The nanobody covered a patch of cytotoxic T-lymphocyte protein 4 (CTLA-4) from Pipridae where a hydrophobic stretch of methionine, tyrosine and proline ran from a strand into a loop. Beside it lay strands bearing both acidic and basic side chains. All structures and binding outcomes here were computed rather than measured.

Target sequence: MLSILVTMGFLCTATASAEVMEVTQPAMVLANRQGVASLVCTYKHIGNAKEIRVTLLKQTGDGFTEICAATYTSELKTFRVEAVMQCHISPGRNNVTLTLAGLQASDTGLYVCKMERMYPPPYFTNMGNGTHLYVIDKEKTMSYYWSLCENAF

Starting nanobody: QVQLQESGGGLVQAGGSLRLSCAASGRTGNLIYMGWFRQAPGKEREFVATVSRRLGSIVYADFVKGRFTLSRDNAKNMVYLQMNSLKPEDTAVYYCGALQYETYYGTYRVEEYWGQGTQVTVSS

Modelled complex:
Amino acid sequence: MLSILVTMGFLCTATASAEVMEVTQPAMVLANRQGVASLVCTYKHIGNAKEIRVTLLKQTGDGFTEICAATYTSELKTFRVEAVMQCHISPGRNNVTLTLAGLQASDTGLYVCKMERMYPPPYFTNMGNGTHLYVIDKEKTMSYYWSLCENAF
Amino acid sequence: QVQLQESGGGLVQAGGSLRLSCAASGRTGNLIYMGWFRQAPGKEREFVATVSRRLGSIVYADFVKGRFTLSRDNAKNMVYLQMNSLKPEDTAVYYCGALQYETYYGTYRVEEYWGQGTQVTVSS
Repeated sequence: MLSILVTMGFLCTATASAEVMEVTQPAMVLANRQGVASLVCTYKHIGNAKEIRVTLLKQTGDGFTEICAATYTSELKTFRVEAVMQCHISPGRNNVTLTLAGLQASDTGLYVCKMERMYPPPYFTNMGNGTHLYVIDKEKTMSYYWSLCENAF
Repeated sequence: QVQLQESGGGLVQAGGSLRLSCAASGRTGNLIYMGWFRQAPGKEREFVATVSRRLGSIVYADFVKGRFTLSRDNAKNMVYLQMNSLKPEDTAVYYCGALQYETYYGTYRVEEYWGQGTQVTVSS
């Protein structure tokens, strides 16, 4: 409730400002044969932020599921790391690279990068337009070959 | 949830001093920062001074640097604002504010918490 009010209040005050935070991410990423994909989230206009949080969200139905997240300092030290899968977060200058591993075909979907300025005030946040992540289904092909082997005898 | 309780406001002559205190209670383990904001009649709430929980770094608004000093006691989840050389323009309700990371039904959210405010009145 208060997060919505703060966001709306910030957007109202930002209409007089040219410095609304922007977040960009690639339109598409293909996982490699080892089930690994990297996604770079780039941002502008975060000001003098000393603590920044990145969160990778996956679209699920009408909402989002948090895949991984970390907070990092202006010296690029990470903390408060959370992940539901193998995810390495590597912050850089005005960007952050998220590397997902152990990907399976069911992980195909739309992934959105959310950036938050945590400290100092004011708090503000924005999201990228999303990245379509594609992971090829290798298991279905293997199952078919096993079936052929069983029938060969 | 975090509860914030301010104290120390009052009426003071121009040039005088006041010390504000804020205690945080409840589930405070995920605090990002605590500090002070103020709201004068007919104006929007404005930042005064904050301290990062993790970094210990203190940031002051430009208008108060040199006259106000923020300090903290992390063990007690307290922040203090020593206000010196007060001016009539400092007249406002002073709010303790905090930002905390919250998990709600498997969803991460950042929540703002506010005290009820304490009146500071500086007479000329």

Numbering is sequential along each chain and follows no antibody scheme. Each round modified the parent sequence, the best design up to that point.

## Round 1: Y33T+S57Y+L99A

Binder Tyr33 rested against target Tyr119 and Pro121, binder Ser57 made a backbone hydrogen bond to Tyr119, and binder Leu99 touched target Tyr123. Following Y33T+S57Y+L99A, predicted binding was greatly reduced. No reliable pose emerged. Shrinking the hydrophobic side chains may have cost packing, but no single substitution could be blamed.

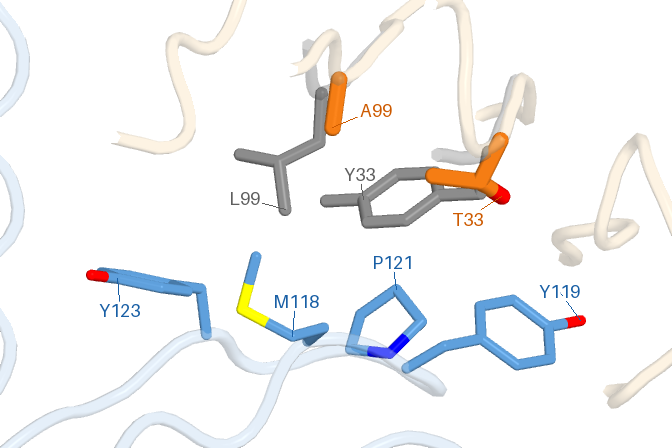
Y33T and L99A overlaid on the earlier pose near target Met118, Tyr119, Pro121 and Tyr123, with old side chains gray, new ones orange and target residues blue. Here and below, any dashes link polar atoms that lie close in one sampled model; the discussion ignores those that don't recur across predictions.

## Round 2: I32L

I32L altered the binder isoleucine lying against target Met118, and predicted affinity fell sharply. The variant could not be placed with confidence. Since leucine is the same size as isoleucine, its different branching was the likely cause.

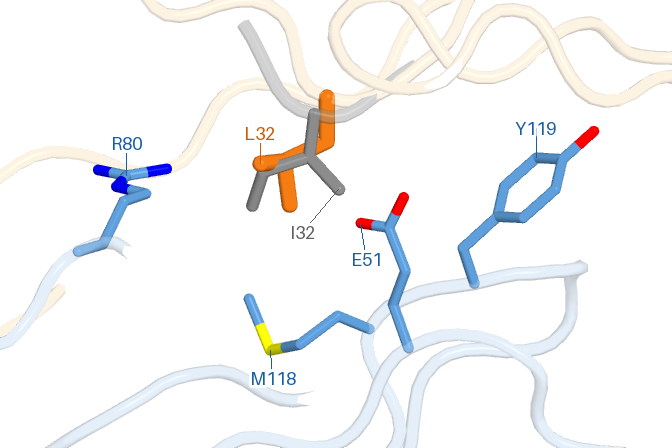
I32L with target Glu51, Arg80, Met118 and Tyr119.

## Round 3: G29S+M34I+Y101E

Binder Gly29 and Met34 had no lasting target contact, while binder Tyr101 lay against target Arg53 and Arg80. Grafting G29S+M34I+Y101E onto the parent sequence improved its modeled grip, and all three were carried forward. Glu101 kept the Arg80 contact and added a salt bridge to it, while Ser29 and Ile34 remained unengaged. Charge pairing plausibly explained the gain, although it was not isolated.

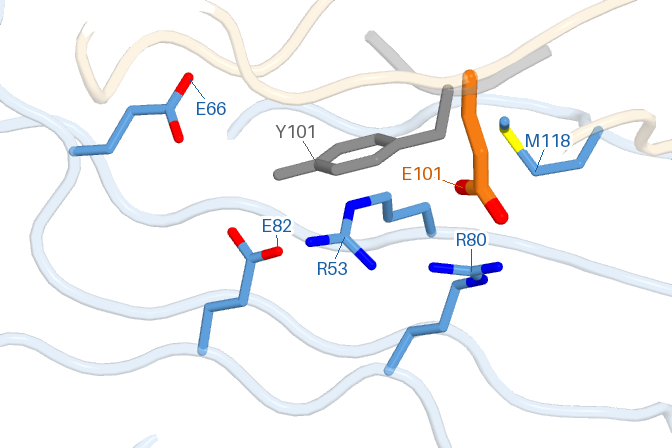
Y101E with target Arg53, Glu66, Arg80, Glu82 and Met118.

## Round 4: N30D+E101Q

Binder Asn30 had no steady partner on the target, and binder Glu101 paired with target Arg80. When N30D+E101Q was modeled, the complex was destabilized. Gln101 still touched Arg80 but lost the salt bridge, and Asp30 only grazed that arginine. The relocated negative charge was probably too poorly placed to compensate.

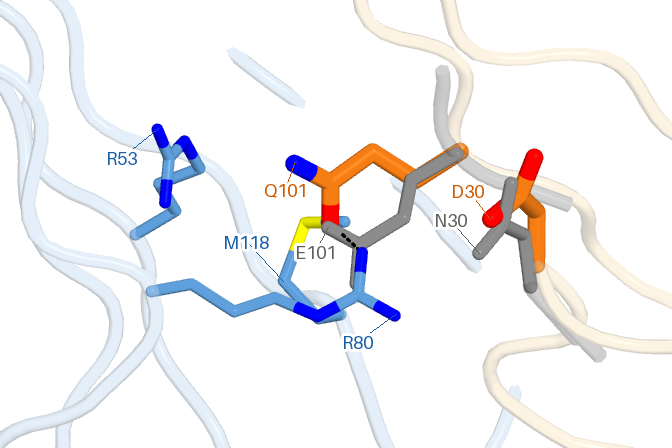
E101Q and N30D with target Arg53, Arg80 and Met118.

## Round 5: Y33W+Y108R+V110A

Binder Tyr33 contacted target Tyr119 and Pro121, and binder Val110 met target Tyr123. Binder Tyr108 touched target Arg53 and made a backbone hydrogen bond to target Glu66. Relative to the parent sequence, Y33W+Y108R+V110A left the predicted interaction about as strong and was not kept.

Trp33 added a hydrogen bond to the target's Met118 backbone, and Ala110 still reached Tyr123. Arg108 formed salt bridges with target Glu66 and Glu82 but approached the like-charged Arg53 and Arg80, while binder Glu101 lost its packing against Arg80. Gains and losses may have canceled.

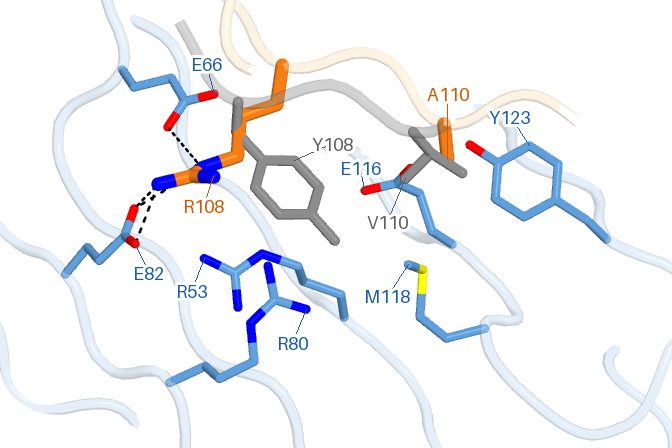
Y108R and V110A with target Arg53, Glu66, Arg80, Glu82 and Tyr123.

## Round 6: Y33E+S57G

Binder Tyr33 and Ser57 both engaged target Tyr119, with Tyr33 also covering target Pro121. The predicted effect of Y33E+S57G was highly unfavorable for binding. No dependable pose was found. A charge beside hydrophobic rings, a more flexible CDR2, or both could have been responsible.

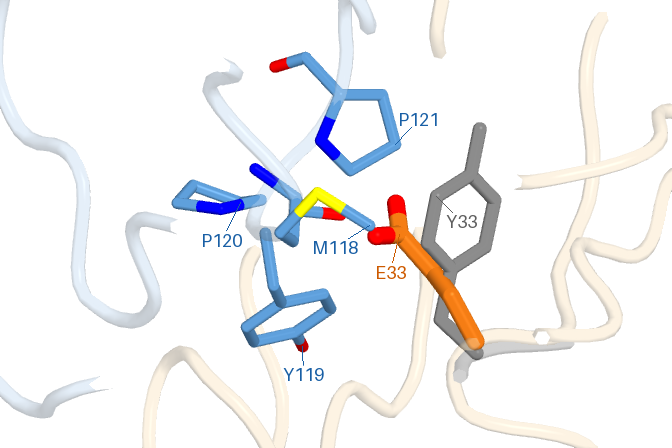
Y33E overlaid on the earlier pose near target Met118, Tyr119, Pro120 and Pro121.

## Round 7: L55I+S57R+L99I

Binder Leu55, Ser57 and Leu99 contacted target Glu51, Tyr119 and Tyr123, respectively. Following L55I+S57R+L99I, computed binding dropped steeply. The pose was too uncertain to show why, though a bulky arginine at 57 or altered branching at 99 might have disturbed the fit.

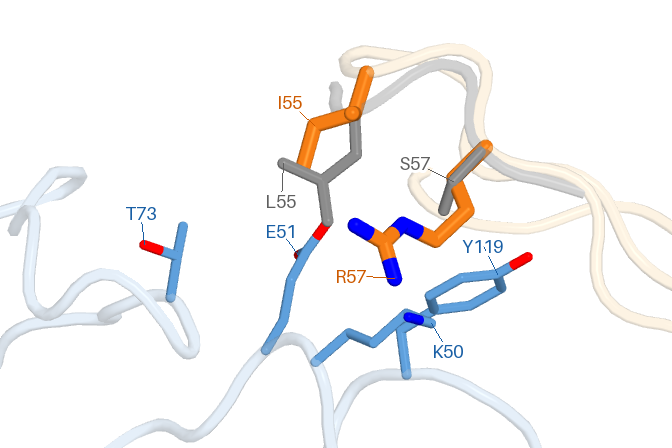
S57R and L55I overlaid on the earlier pose near target Lys50, Glu51, Thr73 and Tyr119.

## Round 8: Y33N+I58L

Binder Tyr33 sat against target Tyr119 and Pro121, while binder Ile58 only brushed Tyr119. With Y33N+I58L, expected affinity fell a long way. Leu58 remained marginal. Asn33 kept Tyr119, lost Pro121 and touched target Phe10, suggesting that the aromatic ring had helped seat the binder.

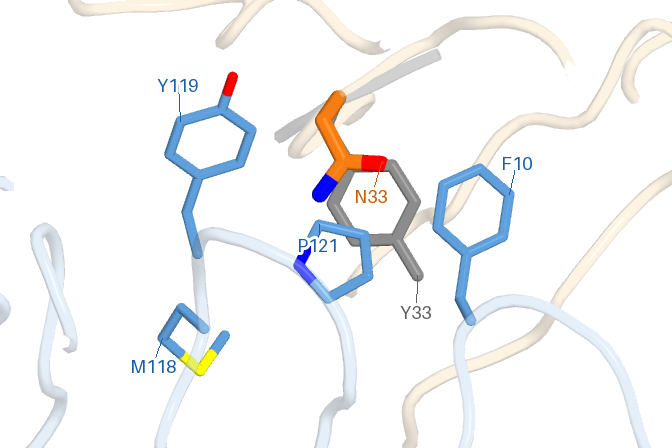
Y33N with target Phe10, Met118, Tyr119 and Pro121.

## Round 9: Y33H+T107S

Binder Tyr33 leaned on target Tyr119 and Pro121, and binder Thr107 skimmed target Glu66. Adding Y33H+T107S to the parent sequence greatly loosened its modeled grip. His33 retained the tyrosine's partners, and Ser107 made no steady contact. These contacts did not explain so large a loss, though histidine's smaller, more polar ring may have packed less well.

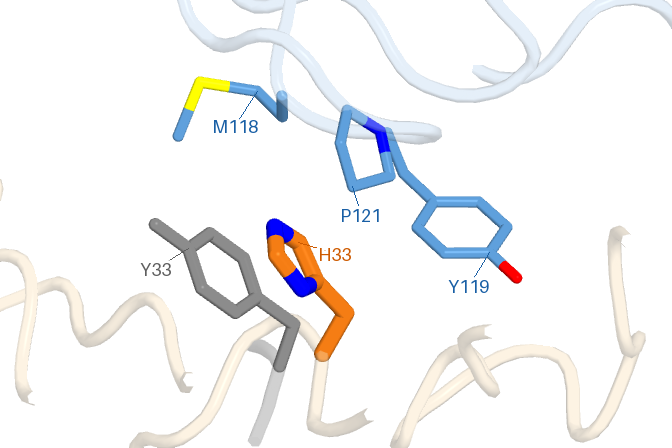
Y33H with target Met118, Tyr119 and Pro121.

## Round 10: L99V

Binder Leu99, in CDR3, packed against target Tyr123. When L99V was modeled, the complex was severely destabilized. Val99 had no lasting target contact, probably because it was too short to reach the ring.

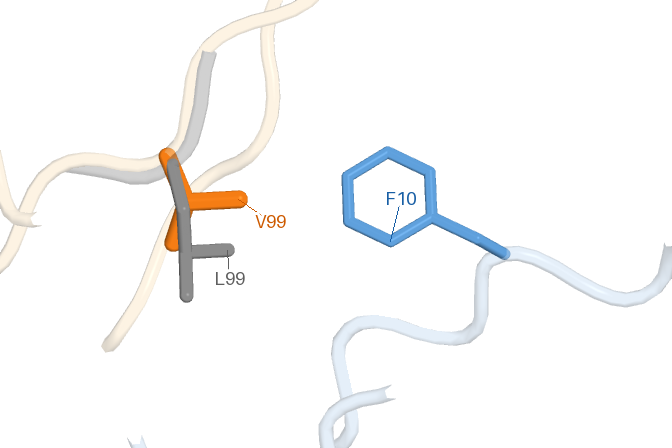
L99V with target Phe10, showing the old binder overlaid on the new pose.

## Round 11: T107I

Binder Thr107 made only glancing contact with target Glu66. Relative to the parent sequence, T107I made the predicted interaction neither clearly stronger nor weaker, and threonine stayed. Ile107 found no steady partner, suggesting that this side chain contributed little.

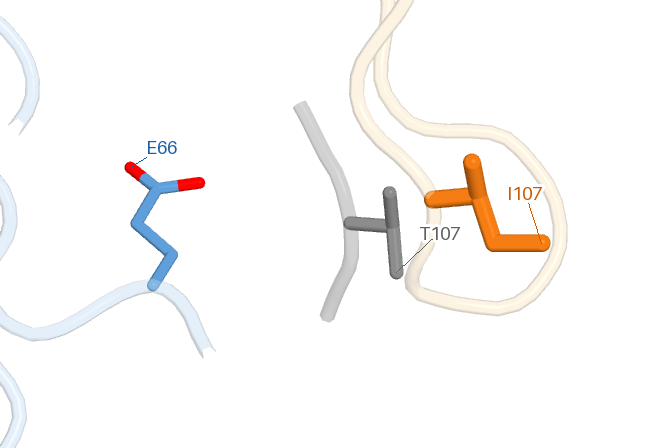
T107I with target Glu66.

## Round 12: I32V

Binder Ile32, in CDR1, rested on target Met118. The computed effect of I32V was favorable for binding, and it entered the parent sequence. Val32 kept the contact, and binder Glu101 now reached Met118 too. Unlike leucine, valine retains isoleucine's beta branching, so it may have preserved the local shape while freeing a little room.

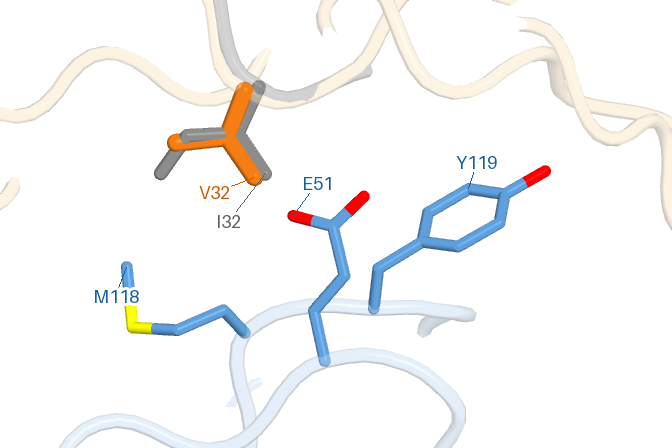
I32V with target Glu51, Met118 and Tyr119.

## Round 13: V51Y+S52R+E101Q

Binder Val51 grazed target Tyr119, and binder Ser52 hydrogen-bonded to target Glu51 and Tyr119. Binder Glu101 touched target Met118 and paired with target Arg80. Following V51Y+S52R+E101Q, predicted binding was much weaker. No trustworthy pose resulted, leaving crowding in CDR2 and loss of the salt bridge as possible causes.

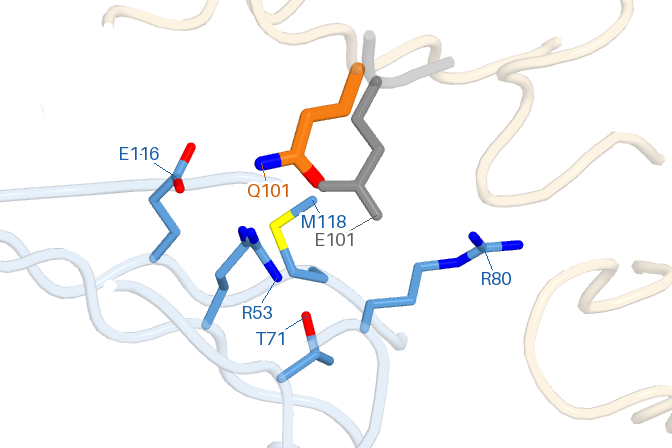
E101Q with target Arg53, Thr71, Arg80, Glu116 and Met118.

## Round 14: Y33W+L55I

Binder Tyr33 lay on target Tyr119 and Pro121, and binder Leu55 on target Glu51 and Thr73. With Y33W+L55I, predicted affinity rose, and both substitutions were retained.

Trp33 preserved the aromatic packing and added a hydrogen bond to the target's Met118 backbone, for which its indole nitrogen is a suitable donor. Ile55 kept Glu51 and exchanged Thr73 for the more hydrophobic target Phe79. Either could have helped, as neither was tested alone.

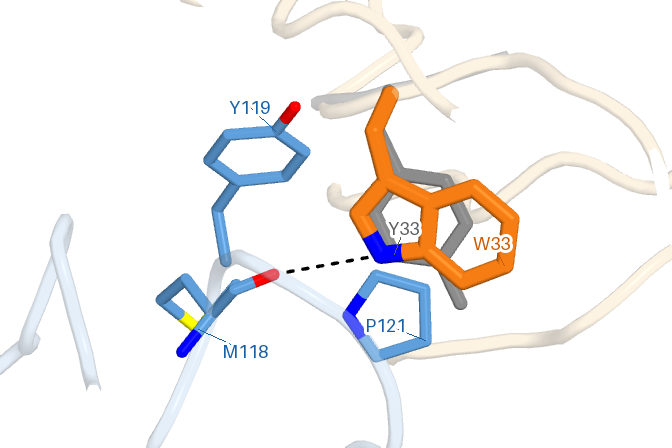
Y33W with target Met118, Tyr119 and Pro121.

## Round 15: V51L+S52T+L99I

Binder Val51 lightly touched target Tyr119, binder Ser52 hydrogen-bonded to target Glu51 and Tyr119, and binder Leu99 met target Tyr123. Grafting V51L+S52T+L99I onto the parent sequence drastically weakened its predicted grip. The binder could not be reliably positioned. Although the substitutions were conservative, new beta branches at 52 and 99 may have fitted poorly.

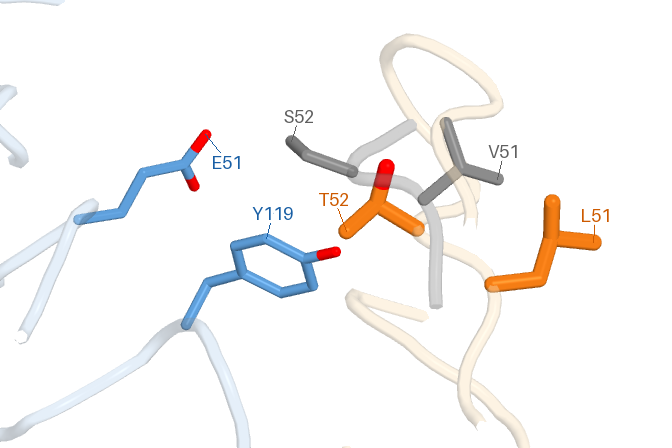
S52T and V51L with target Glu51 and Tyr119.

## Round 16: V59I+L99D

Binder Val59 contacted target Lys50, Tyr119 and Pro120, while binder Leu99 lay against target Tyr123. When V59I+L99D was modeled, the complex became less stable.

Ile59 kept the same partners, but Asp99 scarcely reached Tyr123. The binder also lost Trp33's hydrogen bond to target Met118, Phe47's packing against target Pro121, and a salt bridge that Glu101 had by then formed with target Arg53. Putting a charge at a hydrophobic contact may have shifted the interface, though V59I could have contributed.

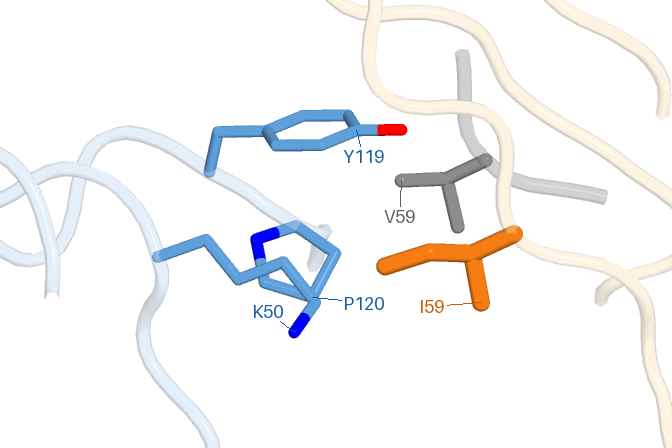
V59I with target Lys50, Tyr119 and Pro120.

## Round 17: R54G+Y108R

Binder Arg54 lay against target Glu51 and Phe79, near the target's like-charged Arg80. Binder Tyr108 now touched and hydrogen-bonded to target Glu116. Relative to the parent sequence, R54G+Y108R made the predicted interaction weaker.

Gly54 lost Phe79 and only brushed Glu51. Arg108 formed a salt bridge with Glu116 but sat close to target Arg53 and Lys114. Lost packing, new repulsion or both probably outweighed that pairing.

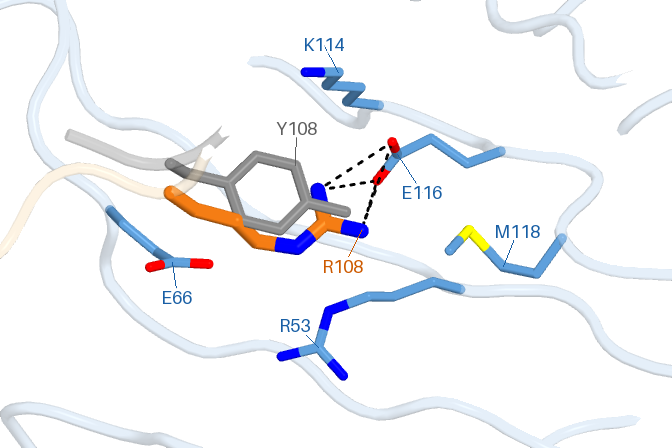
Y108R with target Arg53, Glu66, Lys114, Glu116 and Met118.

## The resulting design

The best design came from round 14 and carried G29S+I32V+Y33W+M34I+L55I+Y101E. It was predicted to bind far better than the starting nanobody, with a confidently modeled interface.

Final sequence: QVQLQESGGGLVQAGGSLRLSCAASGRTSNLVWIGWFRQAPGKEREFVATVSRRIGSIVYADFVKGRFTLSRDNAKNMVYLQMNSLKPEDTAVYYCGALQEETYYGTYRVEEYWGQGTQVTVSS

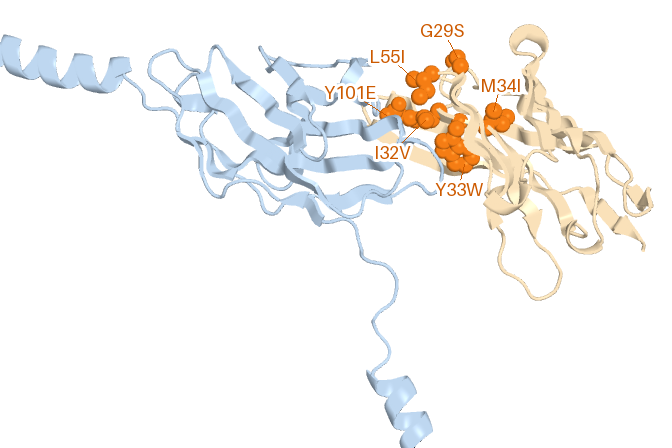
The whole final complex, with the target pale blue, the binder pale orange and side chains differing from the start as orange spheres.

## What the predictions favored

The interface centered on the target stretch from Met118 to Tyr123. On the binder, the predictions favored a small beta-branched valine at 32, a large aromatic at 33 and leucine at 99. Framework Phe37 and Phe47 covered target Pro121, while binder Thr50, Ser52 and Ser57 hydrogen-bonded to target Tyr119, with binder Val59 packed alongside. Binder Val110 joined Leu99 against target Tyr123.

Around that core, the favored binder placed an acidic Glu101 against target Arg53 and Arg80, Arg54 and Ile55 against target Glu51 and Phe79, and a neutral, hydrogen-bonding Tyr108 against target Glu116.

The predictions argued most directly against leucine at binder position 32 and valine at 99. Every variant that shrank binder residue 33 or replaced Ser52, Ser57, Leu99 or Glu101 also fared worse, although nearly all carried other substitutions. Arginine at binder position 108 brought no net gain in either combination, probably because the target's acidic residues there lay so close to basic ones.